# Side-chain requirements of an antibody Fv against a bacterial HTH marR-type domain-containing protein

The surface covered by this antibody Fv is assembled from three helical stretches, the loops beside them and a short piece of strand. It belongs to a bacterial HTH marR-type domain-containing protein, and it mixes charged side chains with hydrophobic and small polar ones.

Target sequence: MKSSSNSNISSLESHLGFWLRFVSNHVSTQFSIQIEKEGVSISEWVALRHLFQSTESSTAELISALGMTKGAASKVVSRLEEKLYVKRVSNQVDKREQLLTLTSAGKAIVPRLATLADQNDAAFFECLSQSKRDALMGLLKEIATVHQLKKLPVD

Starting design: VH: EVQLVQSGAEVKKPGESLKISCKGSGYTAADLLVGWVRQMPGKGLEWMGIIIVEDGVTRYSPSFQGQVTISADKSITTAYLQWSSLKASDTAMYYCARVNVGRPWAQDHWGQGTLVTVSS VL: DIVMTQTPLSSPVTLGQPASISCRSSQSLKFGNSNKSFYWLQQRPGQPPRLLIYETSKRYSGVPDRFSGSGAGTDFTLKISRVEAEDVGVYYCMQTLKSPYTFGGGTKVEIK

All structures and outcomes described here are computed, and none is measured. Numbering runs sequentially along each chain and follows no antibody scheme. Binder residues are marked heavy or light.

In the starting model, CDR-H2 lies across target E81, E82, L84, K87, T103 and S104. CDR-H3 meets target K83, L84 and Y85, while CDR-L1 covers the stretch from target E36 to V40. Each variant is made from the current lead, initially the starting design, and is compared with it.

## Heavy D55S

Heavy D55, in CDR-H2, forms a salt bridge with target K87, rests against target T103 and hydrogen-bonds to both the backbone and side chain of target S104. With serine in its place, the variant ranks far lower and is set aside.

No reliable pose emerges, so the contacts of serine are unknown. It probably lacks the charge and reach to link these target residues as the carboxylate does.

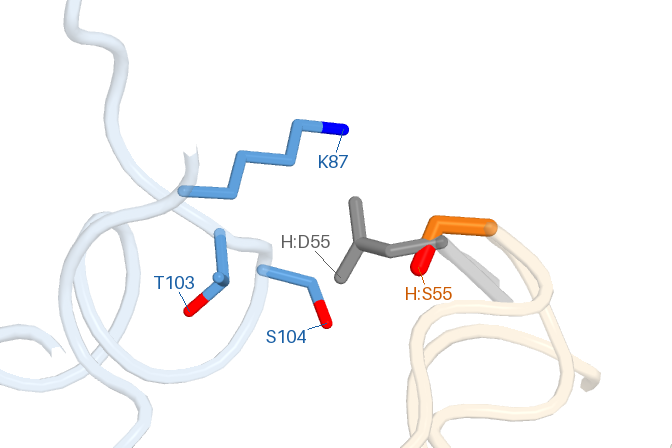
Heavy D55S is laid onto the earlier design's pose, with the old side chain in gray, the new one in orange and target K87, T103 and S104 in blue. Dashes in these pictures mark polar contacts in a single prediction; the text follows the consensus of the predictions, so the two can differ.

## Light K36N

This edit puts asparagine in place of light K36, a CDR-L1 residue that touches target K37, hydrogen-bonds to its backbone and forms a salt bridge with target E38. The variant ranks higher and becomes the current lead.

Asparagine keeps the interactions with target K37 but gives up the salt bridge. Light N33 gains a backbone hydrogen bond to target E36, light S34 meets the same residue and heavy P104 reaches target E38, while heavy V101 leaves target Y85. A shorter, neutral side chain may let the loop settle closer, outweighing the lost ion pair.

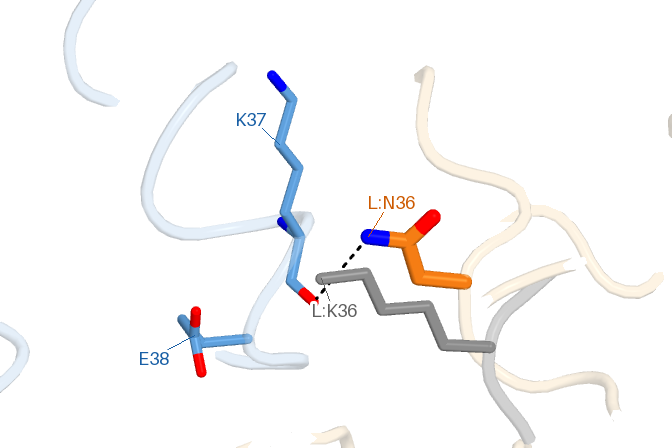
Light K36N is shown with target K37 and E38.

## Heavy L33S

Heavy L33 in CDR-H1, which only grazes target A105, becomes serine. The ranking is essentially unchanged, and the current lead stays.

Serine makes no lasting contact with the target. The contacts of heavy P104 with target E38 and light S34 with target E36 also lapse, suggesting that neither they nor the leucine are essential.

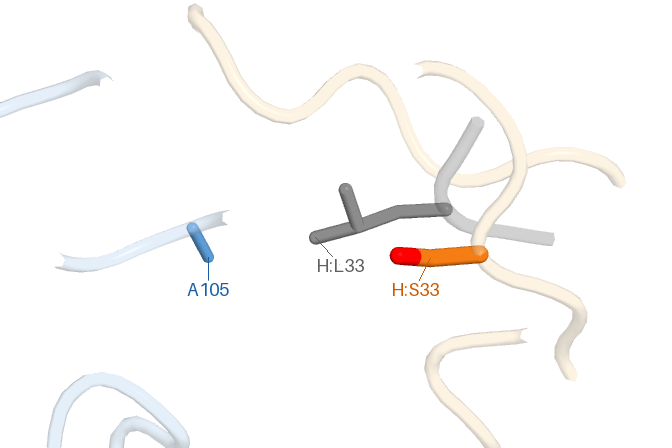
Heavy L33S appears beside target A105.

## Heavy D55T

Threonine replaces heavy D55, the aspartate that engages target K87, T103 and S104. This variant ranks far below the current lead, so aspartate is retained.

The complex cannot be modelled with confidence. As with serine, a neutral hydroxyl seems a poor substitute for a group that both pairs with lysine and accepts hydrogen bonds.

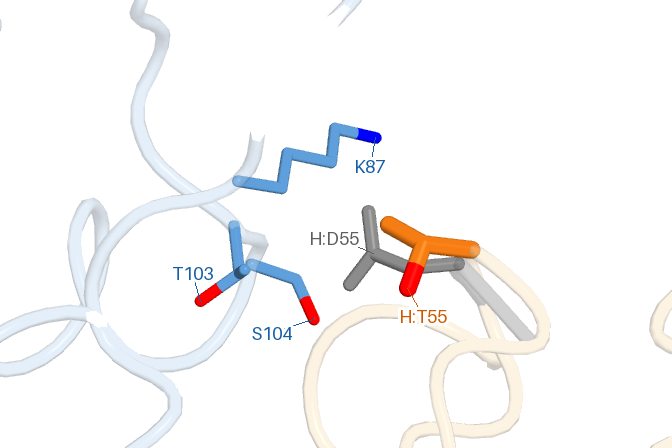
Heavy D55T is overlaid on the earlier design's pose near target K87, T103 and S104.

## Heavy L33D

Here aspartate replaces heavy L33, at its marginal contact with target A105. The variant ranks lower and is not carried forward.

Aspartate finds no steady partner, and the contacts of CDR-H3 shift. Heavy V101 gains target L84, Y85 and A105, whereas heavy W105 loses target K83 and Y85. Light S34 also parts from target E36. Since serine is tolerated here, the likely cost is an unpaired charge near the interface more than the loss of leucine.

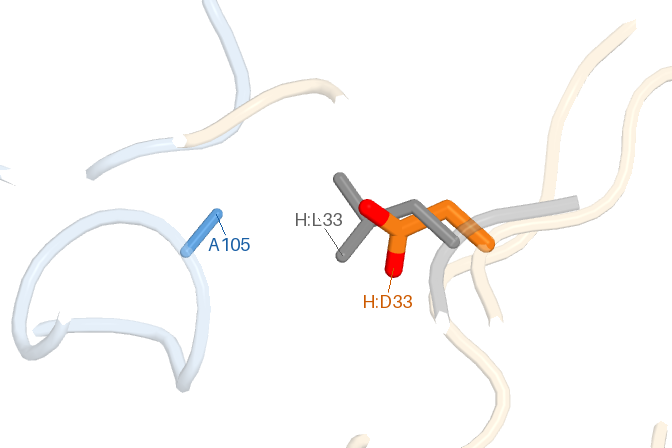
Heavy L33D is drawn with target A105.

## Heavy E54Y

Heavy E54 of CDR-H2 lies against target S104 and is exchanged for tyrosine. The variant ranks level with the current lead, which keeps its glutamate.

Tyrosine touches the same serine and adds nothing further. This contact apparently depends little on charge or exact shape.

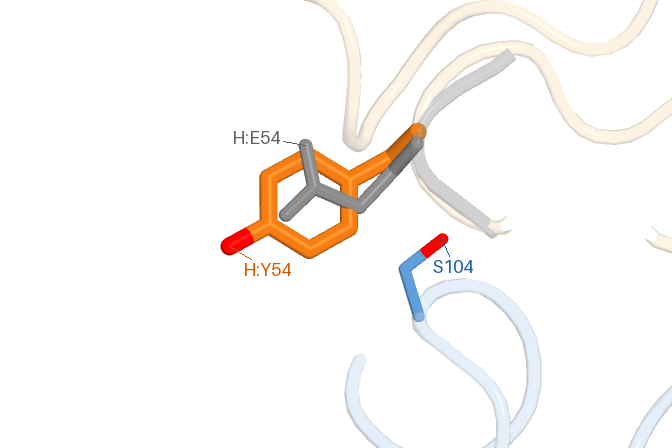
Heavy E54Y is shown next to target S104.

## Heavy T58A

Alanine shortens heavy T58, a CDR-H2 residue in glancing contact with target L84. The ranking holds about steady, and the edit is not adopted.

Alanine has no persistent target contact. The threonine probably contributes too little for its removal to matter.

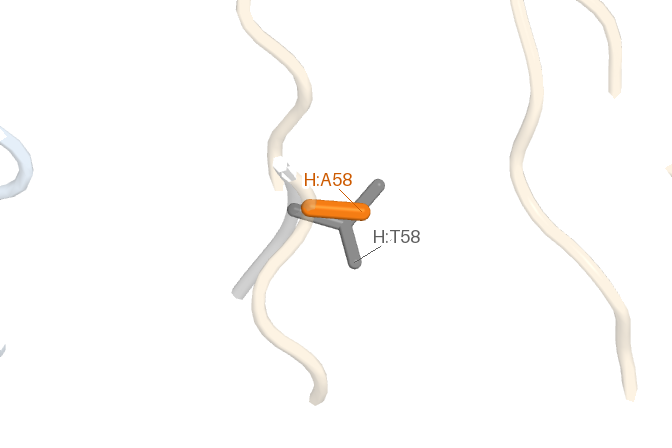
Heavy T58A is shown with no target residue close enough to be drawn.

## Heavy D55Q

This edit places glutamine where heavy D55 meets target K87, T103 and S104. The result ranks far lower, leaving the current lead in place.

Again there is no dependable pose to inspect. Glutamine can form hydrogen bonds, but it is longer and uncharged. Together with serine and threonine, it suggests that polarity alone is insufficient and that the site favors the charge and geometry of aspartate.

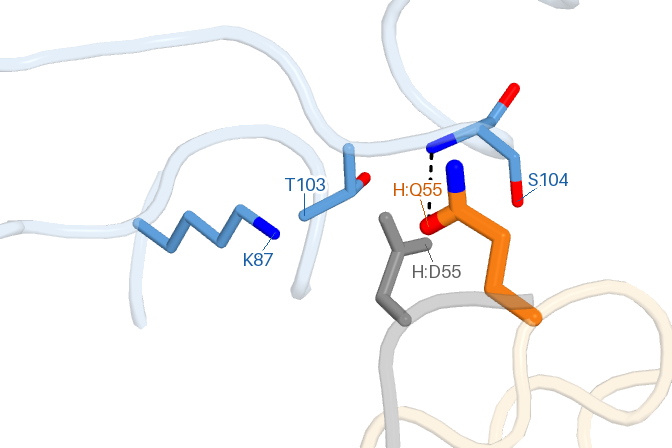
Heavy D55Q appears with target K87, T103 and S104.

## Heavy P104K

Heavy P104 in CDR-H3 sits against target E38 and is changed to lysine. Ranking higher, this variant takes over as the current lead, with light K36N retained.

Lysine preserves the contact with target E38 and adds a salt bridge to it, and heavy W105 gains a hydrogen bond to target Y85. There are possible costs, since the new charge lies near the positive target R112, heavy G102 loses a backbone hydrogen bond to that arginine, and light N33 and S34 release target E36. Giving target E38 a charged partner again plausibly outweighs these, although removing proline may also relax the loop.

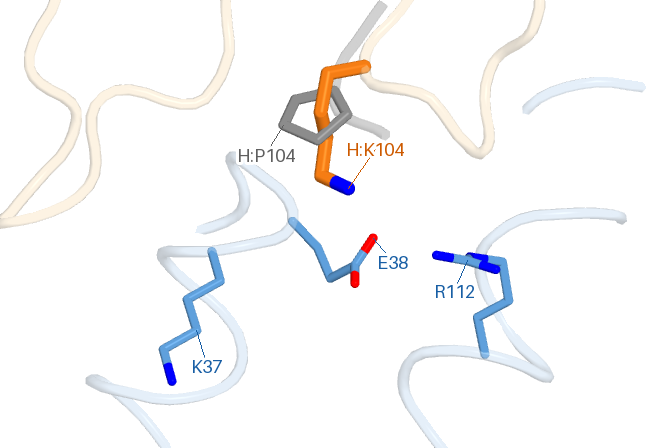
Heavy P104K is shown among target K37, E38 and R112.

## Heavy G102L

Leucine replaces heavy G102, a CDR-H3 residue that now only brushes target R112. The variant ranks higher, and the edit joins light K36N + heavy P104K in the current lead.

Leucine lies against target I109 and R112, and the backbone hydrogen bond to the arginine returns. Heavy V101 now meets target A105 and I109, and heavy W105 also reaches target A105. The gain probably comes from covering the nonpolar face of this helix, which glycine has no side chain to do.

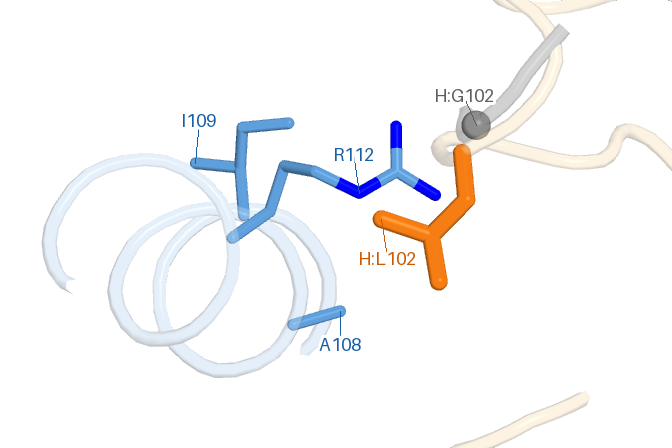
Heavy G102L is drawn beside target A108, I109 and R112.

## Heavy R59E

Heavy R59 in CDR-H2 hydrogen-bonds to the backbone of target E81 and E82 and touches target E82 and L84. Reversing its charge with glutamate gives a variant that ranks lower and is dropped.

Only the contact with target L84 survives. Glutamate cannot donate the backbone hydrogen bonds, and it brings a negative charge toward acidic target residues, where repulsion is likely.

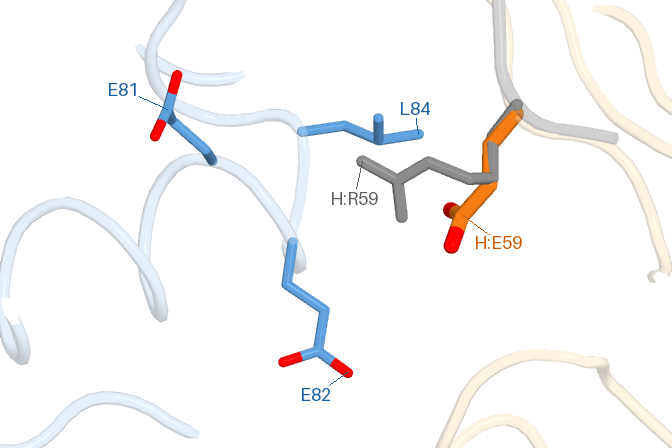
Heavy R59E is shown with target E81, E82 and L84.

## Light K30L

Light K30, in CDR-L1, has no stable contact with the target and becomes leucine. No appreciable change in rank follows, so lysine stays.

Leucine likewise fails to engage the target, which probably explains the indifference to this change in chemistry.

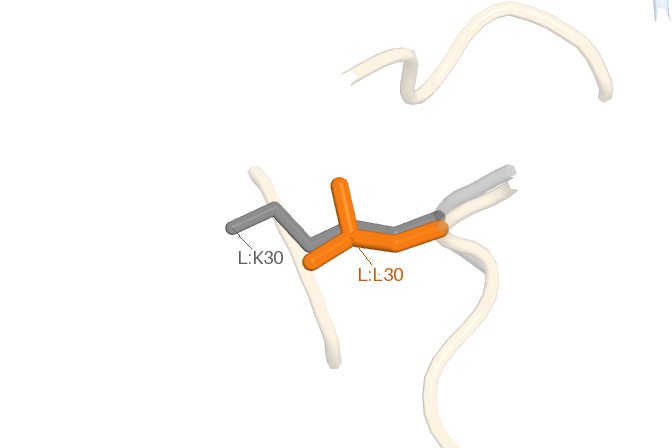
Light K30L appears without target residues, as none is near enough to draw.

## Heavy V57W

Tryptophan is introduced at heavy V57, the CDR-H2 valine that rests on target K87. The variant ranks far lower and is discarded.

The indole touches target L84 and T103 as well as K87, but heavy A30 loses its backbone hydrogen bond to target S104. The added contacts do not account for so large a fall. One possibility is that the bulky ring disturbs the seating of the neighboring loops.

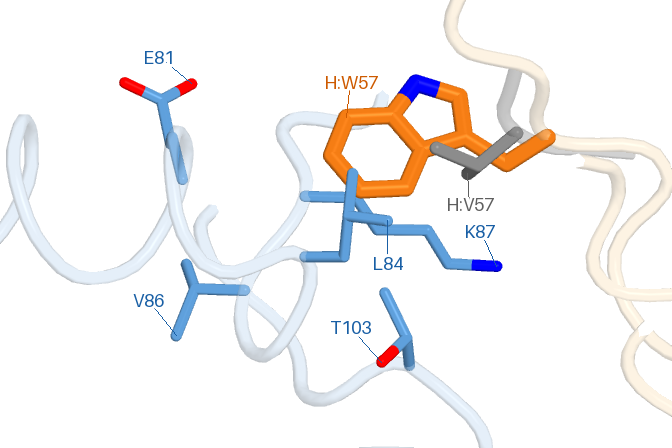
Heavy V57W is shown amid target E81, L84, V86, K87 and T103.

## Heavy W105D

Heavy W105 of CDR-H3 spreads over target K83, L84, Y85 and A105 and hydrogen-bonds to the tyrosine. With aspartate there, the design ranks lower, and the current lead is unchanged.

Aspartate holds no steady contact. The backbone hydrogen bond from heavy L102 to target R112 and the salt bridge from heavy K104 to target E38 disappear too. The tryptophan thus seems both to cover a largely nonpolar patch and to position the rest of its loop.

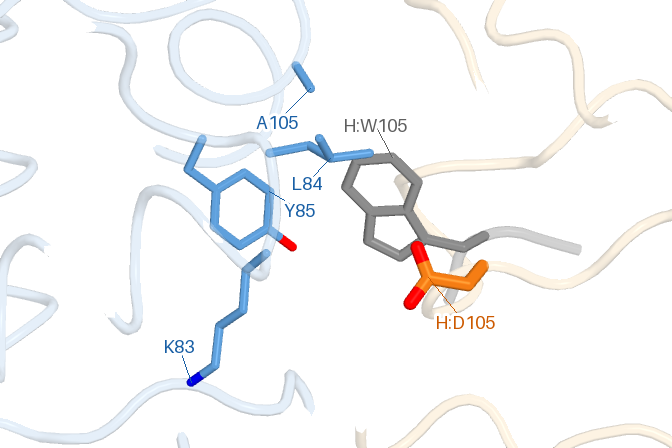
Heavy W105D is drawn with target K83, L84, Y85 and A105.

## Heavy R59A

Alanine truncates heavy R59, which reaches the backbone of target E81 and E82 and lies against target E82 and L84. The variant ranks about the same as the current lead, which retains arginine.

Like glutamate, alanine keeps only the contact with target L84. The arginine's hydrogen bonds therefore appear dispensable, and the penalty for glutamate is better attributed to its negative charge.

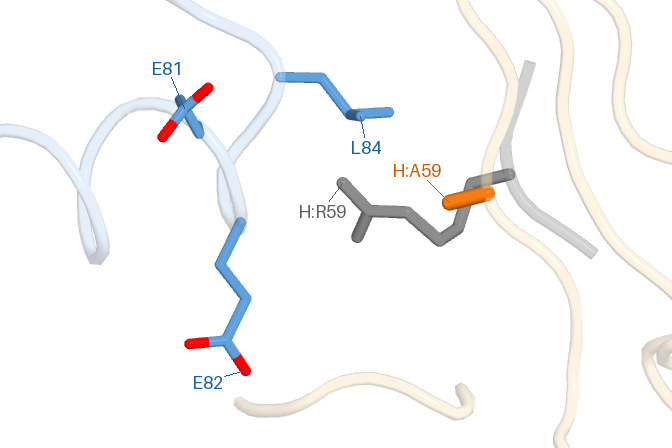
Heavy R59A appears beside target E81, E82 and L84.

## Heavy I52Y

Heavy I52, a CDR-H2 residue in contact with target T103, is replaced by tyrosine. This variant ranks far lower and is not kept.

Its pose is too uncertain for contacts to be assigned. A long aromatic side chain may not fit the space that isoleucine occupies.

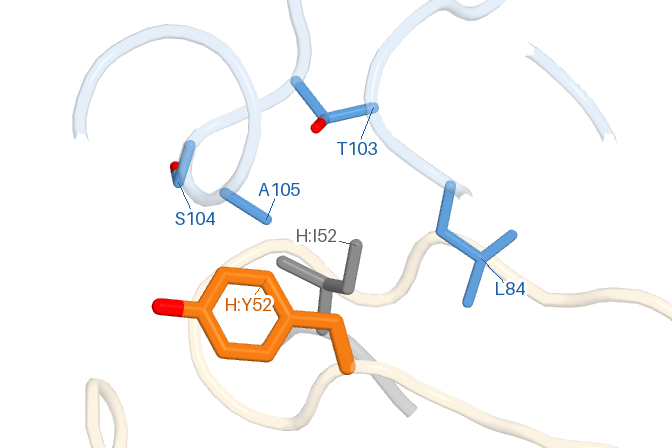
Heavy I52Y is shown near target L84, T103, S104 and A105.

## Light K36N + heavy P104K + heavy G102L

The best design overall combines these edits. It ranks far higher than the starting design, and its interface is predicted with confidence.

Final design: VH: EVQLVQSGAEVKKPGESLKISCKGSGYTAADLLVGWVRQMPGKGLEWMGIIIVEDGVTRYSPSFQGQVTISADKSITTAYLQWSSLKASDTAMYYCARVNVLRKWAQDHWGQGTLVTVSS VL: DIVMTQTPLSSPVTLGQPASISCRSSQSLKFGNSNNSFYWLQQRPGQPPRLLIYETSKRYSGVPDRFSGSGAGTDFTLKISRVEAEDVGVYYCMQTLKSPYTFGGGTKVEIK

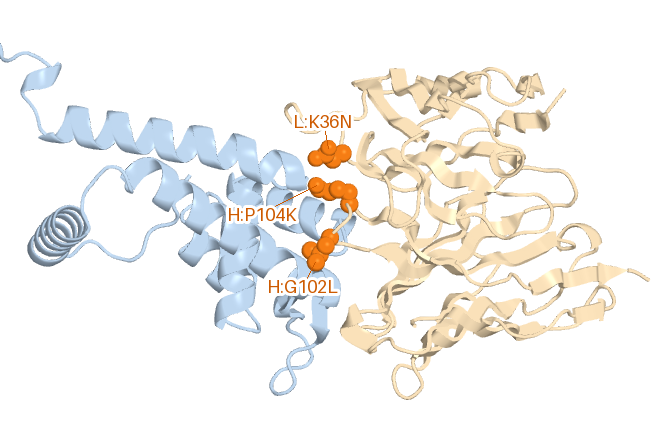
The whole final complex shows the target in pale blue, the binder in pale orange and the side chains that differ from the start as orange spheres.

## What this target asks of a binder

In CDR-H2, the predictions favor aspartate at heavy 55, facing target K87, T103 and S104, with compact aliphatic residues at heavy 52 and 57. In CDR-H3 they favor leucine at heavy 102 against target I109 and R112, lysine at heavy 104 paired with target E38, and tryptophan at heavy 105 over target L84 and Y85. At light 36, beside target K37, neutral asparagine is preferred to lysine.

Heavy 54, heavy 58 and light 30 tolerate the substitutions tried, and heavy 33 and 59 accept a small neutral residue. Predicted binding suffers most from neutral polar replacements at heavy 55 and large aromatics at heavy 52 or 57. The predictions also argue against acidic side chains at heavy 33, 59 and 105.